# Reviewing a minibinder against a neutral zinc metallopeptidase

This site on a neutral zinc metallopeptidase from Pseudomonadota posed a mixed chemical problem: a small nonpolar patch on a helix lay among arginines, acidic side chains and a neighbouring loop. Covering such a patch means displacing water without leaving nearby polar groups short of partners.

Target sequence, possibly a single domain: MKQSQSGGRRAPDAAAIEAIAIDTLNRLPAAFRAHLGAVVIRVTDFAEDAVLDELGIEDPFDLTGLYSGRPLGEKSVSDSGALPDIIHLYRRPILDEWIADGETLDRLVAHVLIHEVGHHFGLSDADMHALEDDAG

Starting 68-residue binder: QPDYAEFSGGFVKAYEDGEWKSFRRFLDENGEYRRRELTDEQAAVYIEDFDDEDRARFEALEAEAAAR

The predicted pose of the binder on its target:
Amino acid sequence: MKQSQSGGRRAPDAAAIEAIAIDTLNRLPAAFRAHLGAVVIRVTDFAEDAVLDELGIEDPFDLTGLYSGRPLGEKSVSDSGALPDIIHLYRRPILDEWIADGETLDRLVAHVLIHEVGHHFGLSDADMHALEDDAG
Amino acid sequence: QPDYAEFSGGFVKAYEDGEWKSFRRFLDENGEYRRRELTDEQAAVYIEDFDDEDRARFEALEAEAAAR
């Protein structure tokens, strides 16, 4: 295998994580994507202090992602002109877990994204595992 | 020239097998220090977080390694 670069590699940036997340969304089953609707991926280094305070989280490294949006039943028929749901991914907590864990960044980002979506829509752990396998 | 350097967060550079390698040091479940080798991309995560002191020490190490 050829090495195109040695030393000086940069840490994965927000665009790298966003690309993985978008690819993950595109691999979800079509029926599930129809329920999900239009969503925006937002990658930032950390959650804002207000978000951490609301969730009772003291260490910003403890929050890897967050789904912001109304429950499915509230948004389906009456969401004329409503803002899209946002899937937040927090770059630095994700990278910290990645270097502590033995899996690839691709699979970790997919796991975080699917966990937040699944939690928001009330999926069981088995359902979330199935989604991770399909996206994978 | 030392054969290793420690940085904040448990990040370590050590000269082994004819090359400088990057590691993460951690305590295992028995309370014993272990280390795991990092790829260059993973090491870059620690390097991004360096304060001025660690960055200066790291850059000095890199310059010494290159000057070999």

All structures and binding outcomes here were computational estimates, and none was measured.

At the start, the binder's first helix laid Gln42, Val45 and Tyr46 over the patch formed by target Leu95, Trp98 and Ile99. Binder Glu48 and Asp49 formed salt bridges with target Arg91 and Arg92, respectively. Each variant was built from, and compared with, the best design so far, called the template. All replacements were in the binder.

## 1. Positions 24, 41 and 46

Arg24 to Asn, Glu41 to Gln and Tyr46 to Trp were together predicted to be deleterious. In the template, Arg24 rested against target Ala100, Glu41 against target Pro12 and Trp98, and Tyr46 against target Ile99. The variant could not be placed reliably, so the cause remained unclear.

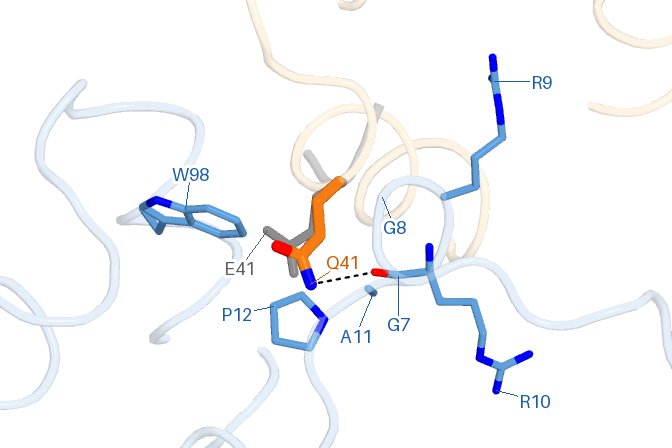
Glu41 to Gln, with the old side chain gray, the new one orange, and target residues including Arg9, Pro12 and Trp98 blue. Each close-up shows one of several predicted models, with close polar atoms joined by dashes; some don't hold up in repeat predictions, and the text doesn't count them.

## 2. Position 62

Glu62 to His was predicted to be neutral, and the template was kept. Neither side chain at this position in the second helix made lasting contact with the target, which probably explained the indifference.

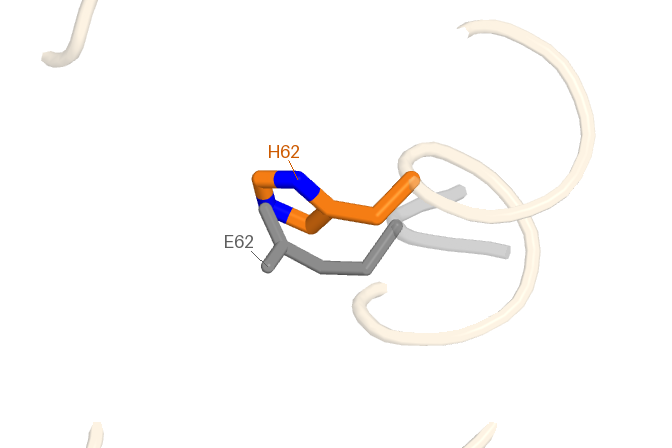
Glu62 to His, with the old binder laid onto the new pose and no target residue close enough to draw.

## 3. Positions 24, 36 and 41

Arg24 to Lys, Arg36 to Met and Glu41 to Gly underperformed in silico. No dependable binding arrangement emerged. Methionine's side chain could not reproduce the hydrogen bond from Arg36 to the backbone of target Ala100, and glycine offered no side chain to target Pro12 and Trp98. Either loss may have mattered.

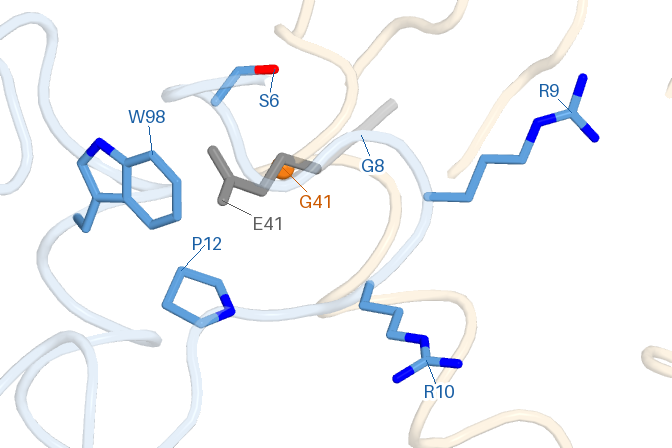
Glu41 to Gly, with target residues including Arg9, Pro12 and Trp98.

## 4. Positions 13, 24 and 62

Lys13 to Leu, Arg24 to Tyr and Glu62 to His were predicted to be beneficial, and this variant became the template. From the third strand, Tyr24 reached target Ile99 as well as Ala100, plausibly extending the nonpolar cover with its ring. Positions 13 and 62 stayed out of contact, making tyrosine the likeliest contributor, though it was never tested alone.

The binder also shifted. Its Glu48 gave up the salt bridge to target Arg91, settled against target Ala11 and hydrogen-bonded to that residue's backbone.

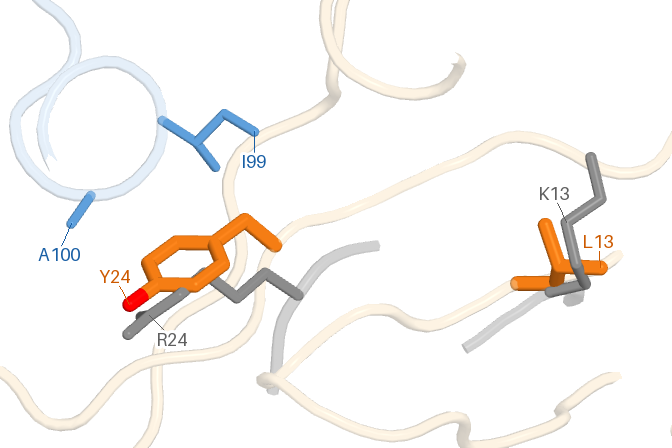
Arg24 to Tyr and Lys13 to Leu, with target Ile99 and Ala100.

## 5. Positions 48, 58 and 59

Glu48 to Ser, Phe58 to Glu and Glu59 to Gly were expected to give a much weaker binder. All three positions lost their target partners: Ala11 for Glu48, a faint touch of Gln3 for Phe58, and Met1 for Glu59. Glycine may also have loosened the second helix.

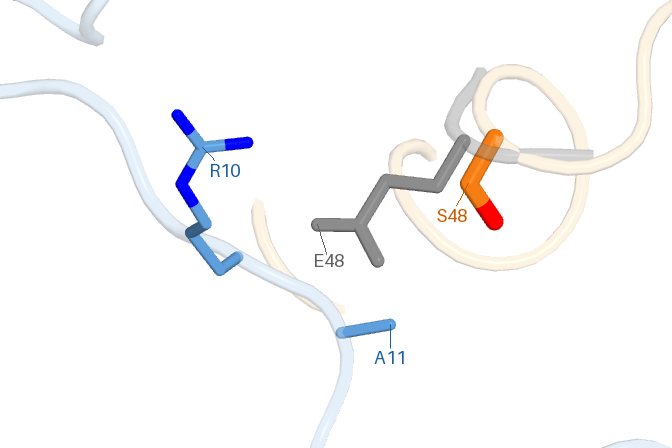
Glu48 to Ser, with target Arg10 and Ala11.

## 6. Position 48

Glu48 to Ser alone was expected to hurt. The shorter side chain only grazed target Ala11 and lost the backbone hydrogen bond, while binder Val45 also lost contact with Ala11. The penalty was smaller than in variant 5, suggesting that one or both replacements at 58 and 59 had added to it there.

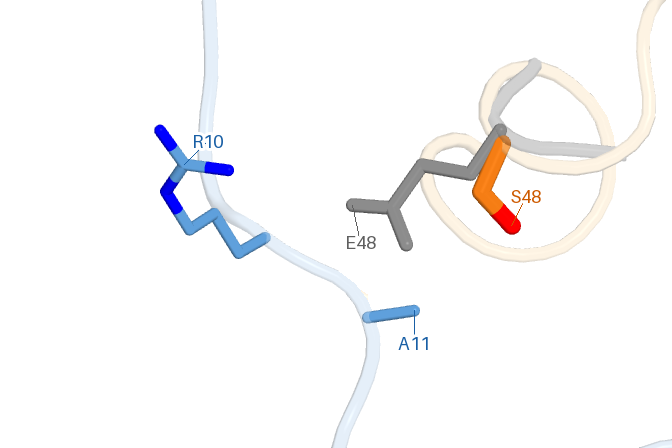
The single replacement Glu48 to Ser, with target Arg10 and Ala11.

## 7. Positions 38, 42 and 49

Leu38 to Phe, Gln42 to Asp and Asp49 to Gly were predicted to destabilize the complex severely. The modelled placement was too uncertain to interpret. Judging from the template, aspartate may have put a poorly solvated charge against target Trp98 and Ile99, and glycine removed the partner of target Arg92. Leu38, in a loop, had only skimmed target Ile99.

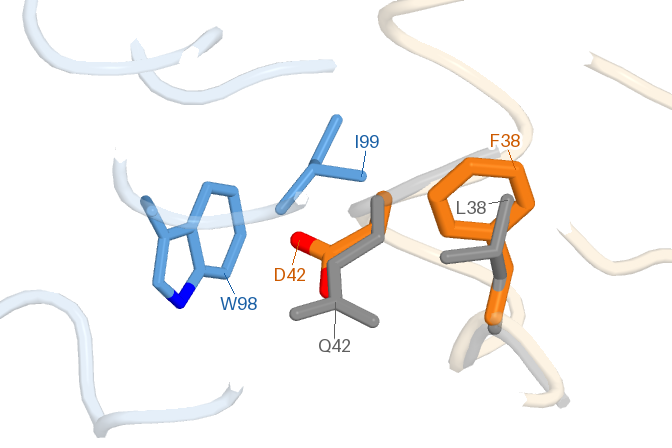
Gln42 to Asp and Leu38 to Phe, laid onto the template's pose, with target Trp98 and Ile99.

## 8. Positions 24, 38 and 41

Tyr24 to Trp, Leu38 to Met and Glu41 to Arg underperformed by a wide margin in silico. Without a trustworthy model of the complex, explanations stayed tentative. Tryptophan may have been too bulky beside target Ile99 and Ala100, or Arg41 may have been repelled by the target loop bearing Arg9 and Arg10.

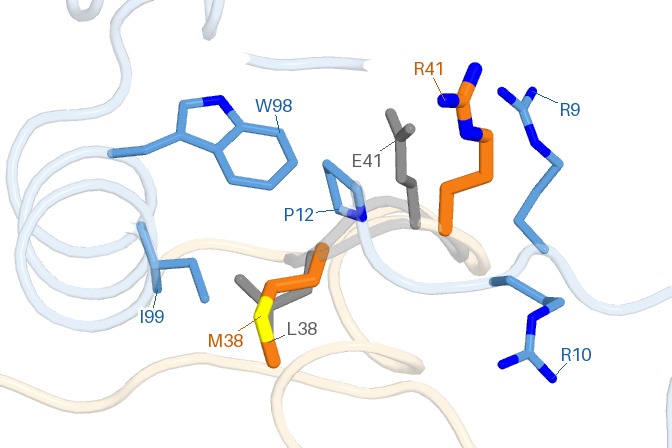
Glu41 to Arg and Leu38 to Met, laid onto the template's pose, with target Arg9, Arg10, Pro12, Trp98 and Ile99.

## 9. Position 48

Glu48 to Ala was predicted to be strongly deleterious. Both the packing and the hydrogen bond with target Ala11 disappeared, and the binder moved. Together with the milder result for serine, this suggested that the position benefited from both length and polarity.

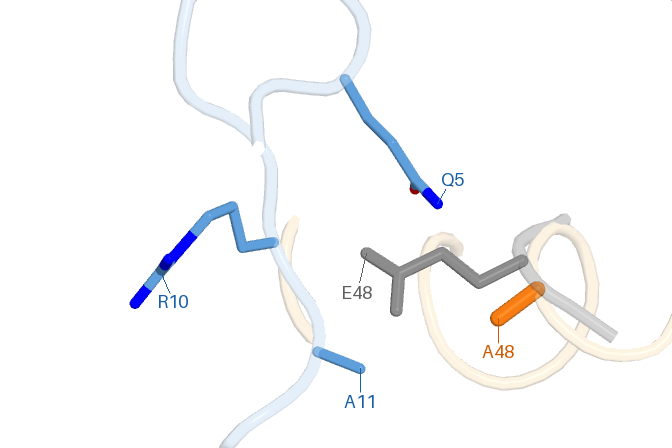
Glu48 to Ala, with target Gln5, Arg10 and Ala11.

## 10. Position 44

Ala44 to Gly was predicted to stabilize the complex and was carried forward. Alanine had sat against target Arg10 and Ala11, whereas glycine only brushed the loop from Arg9 to Ala11. Binder Ile47 now met target Arg9, and binder Glu48 left target Ala11 to regain its salt bridge with Arg91.

There were apparent costs: Glu48 approached the like-charged target Asp45, and binder Glu41 lost target Trp98. Glycine usually weakens a helix, but removing the methyl group may have let this one seat better against the loop.

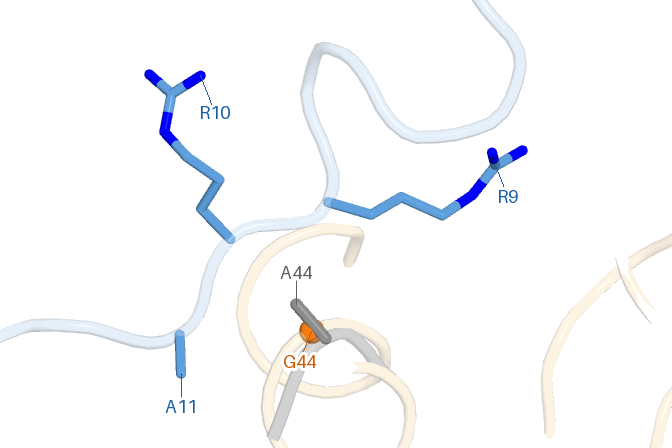
Ala44 to Gly, with target Arg9, Arg10 and Ala11.

## 11. Positions 24, 47 and 49

With Tyr24 to Asn, Ile47 to Val and Asp49 to Tyr, the variant was expected to be a weaker binder. Asn24 traded packing for a hydrogen bond to the backbone of target Ile99, and Val47 still met target Arg9. Tyr49 lay against target Phe46 and Arg92 without a salt bridge. Binder Trp20, Ser22 and Ala43 gained contacts with target Arg9, apparently too little to offset the lost ring at 24 and charge at 49.

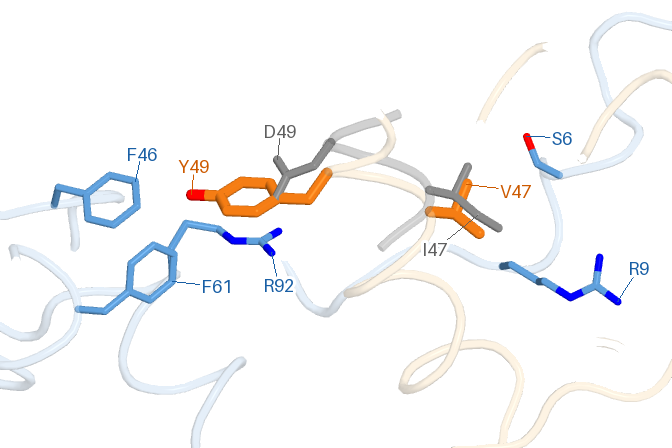
Asp49 to Tyr and Ile47 to Val, with target residues including Arg9, Phe46 and Arg92.

## 12. Positions 1, 2 and 10

Gln1 to Pro, Pro2 to Ile and Gly10 to Asn outperformed the template in silico, and all three were retained. None of these loop positions held a steady contact with the target before or after, so the contacts did not explain the gain.

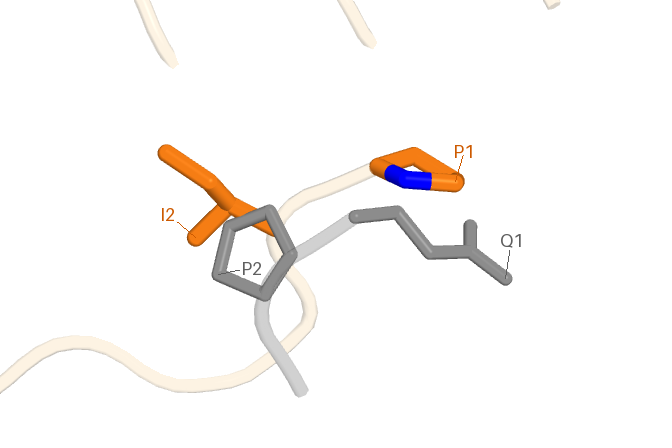
Gln1 to Pro and Pro2 to Ile, with no target residue close enough to draw.

## 13. Positions 46, 49 and 66

Tyr46 to Val, Asp49 to Glu and Ala66 to Val were expected to hurt greatly. Val46 scarcely reached target Ile99. Glu49 kept the salt bridge to target Arg92, but its longer side chain brought negative charge near target Asp96. Position 66 lost a marginal contact with target Gln3. Thinner packing and repulsion may have outweighed new contacts from binder Ala43 to target Arg9 and from binder Val45 to target Trp98.

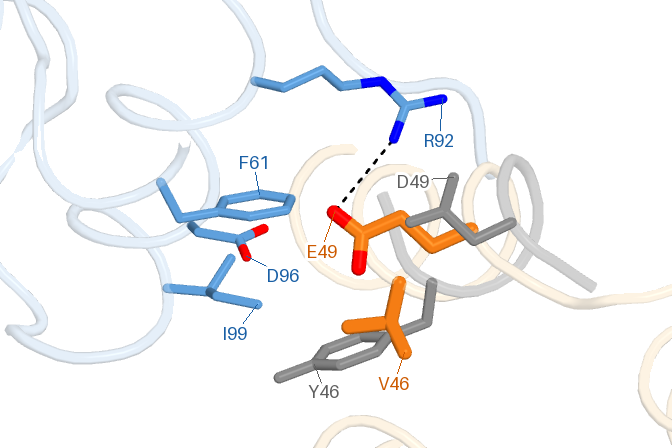
Asp49 to Glu and Tyr46 to Val, with target Phe61, Arg92, Asp96 and Ile99.

## 14. Positions 24, 36 and 46

Combining Tyr24 to Asp, Arg36 to Leu and Tyr46 to Phe was predicted to be highly deleterious. Phe46 preserved the packing against target Ile99, but Asp24 and Leu36 hardly touched it. Arg36 had hydrogen-bonded to the backbone of target Ile99 and Ala100, near a helix end where exposed carbonyls generally favor positive donors. Removing that donor and adding an acid nearby probably suited this surface poorly.

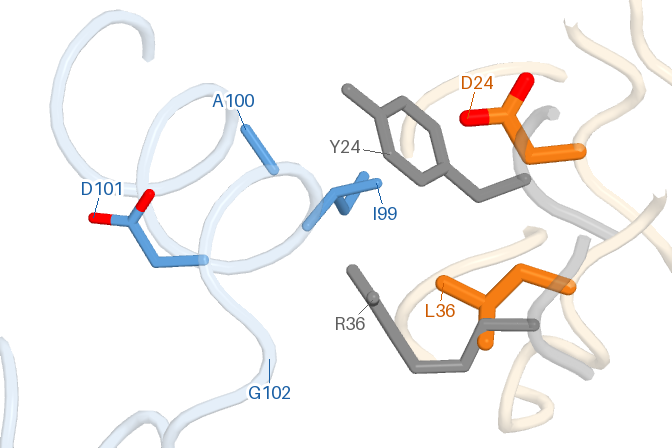
Arg36 to Leu and Tyr24 to Asp, with target Ile99, Ala100, Asp101 and Gly102.

## 15. Positions 36, 46 and 58

Arg36 to Lys, Tyr46 to His and Phe58 to Met were predicted to destabilize the complex greatly. No reliable pose was found. Lysine kept the charge but lacked arginine's reach and broad hydrogen-bonding group. The other replacements may have weakened the packing of Tyr46 on target Ile99 and of Phe58, by now, on target Arg9.

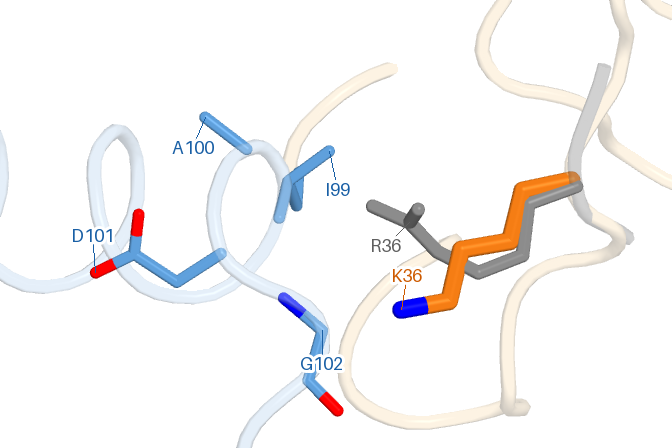
Arg36 to Lys, laid onto the template's pose, with target Ile99, Ala100, Asp101 and Gly102.

## 16. Position 45

Val45 to Thr underperformed in silico. Threonine stayed against target Leu95 and Ile99 but lost target Ala11. Because the two side chains are similar in shape, the penalty plausibly came from placing a hydroxyl in nonpolar surroundings.

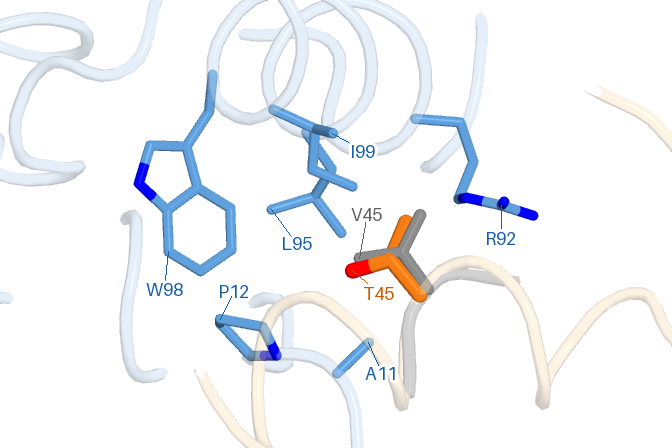
Val45 to Thr, with target residues including Ala11, Leu95 and Ile99.

## What the predictions favored

The best design was variant 12, which had a confidently modelled interface and far outperformed the start in silico. It carried Gln1 to Pro, Pro2 to Ile, Gly10 to Asn, Lys13 to Leu, Arg24 to Tyr, Ala44 to Gly and Glu62 to His.

Final binder: PIDYAEFSGNFVLAYEDGEWKSFYRFLDENGEYRRRELTDEQAGVYIEDFDDEDRARFEALHAEAAAR

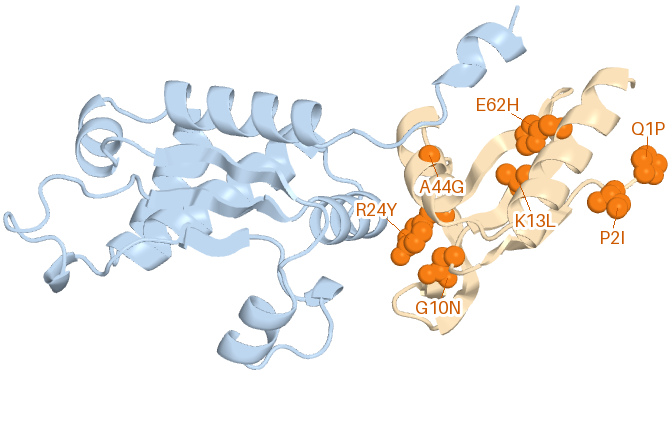
The final complex, with the target pale blue, the binder pale orange and side chains that differ from the start as orange spheres.

The predictions favored close packing around target Ile99, supplied by a nonpolar Val45, an uncharged Gln42 and aromatic rings at binder positions 24 and 46. Polar partners bordered this core: binder Arg36 for the backbone of target Ile99 and Ala100, a long acid at 48 for target Arg91, and a short acid at 49 for target Arg92. Along the target loop, binder Gly44 left room, Asp40, Ile47 and Phe58 met target Arg9, and Glu41 met target Pro12.

Single replacements gave the clearest guidance, favoring glycine over alanine at 44, valine over threonine at 45, and glutamate over serine or alanine at 48. Combined replacements argued more tentatively against losing either tyrosine or Arg36, putting an acid at 42 or a positive charge at 41, and lengthening or removing the acid at 49.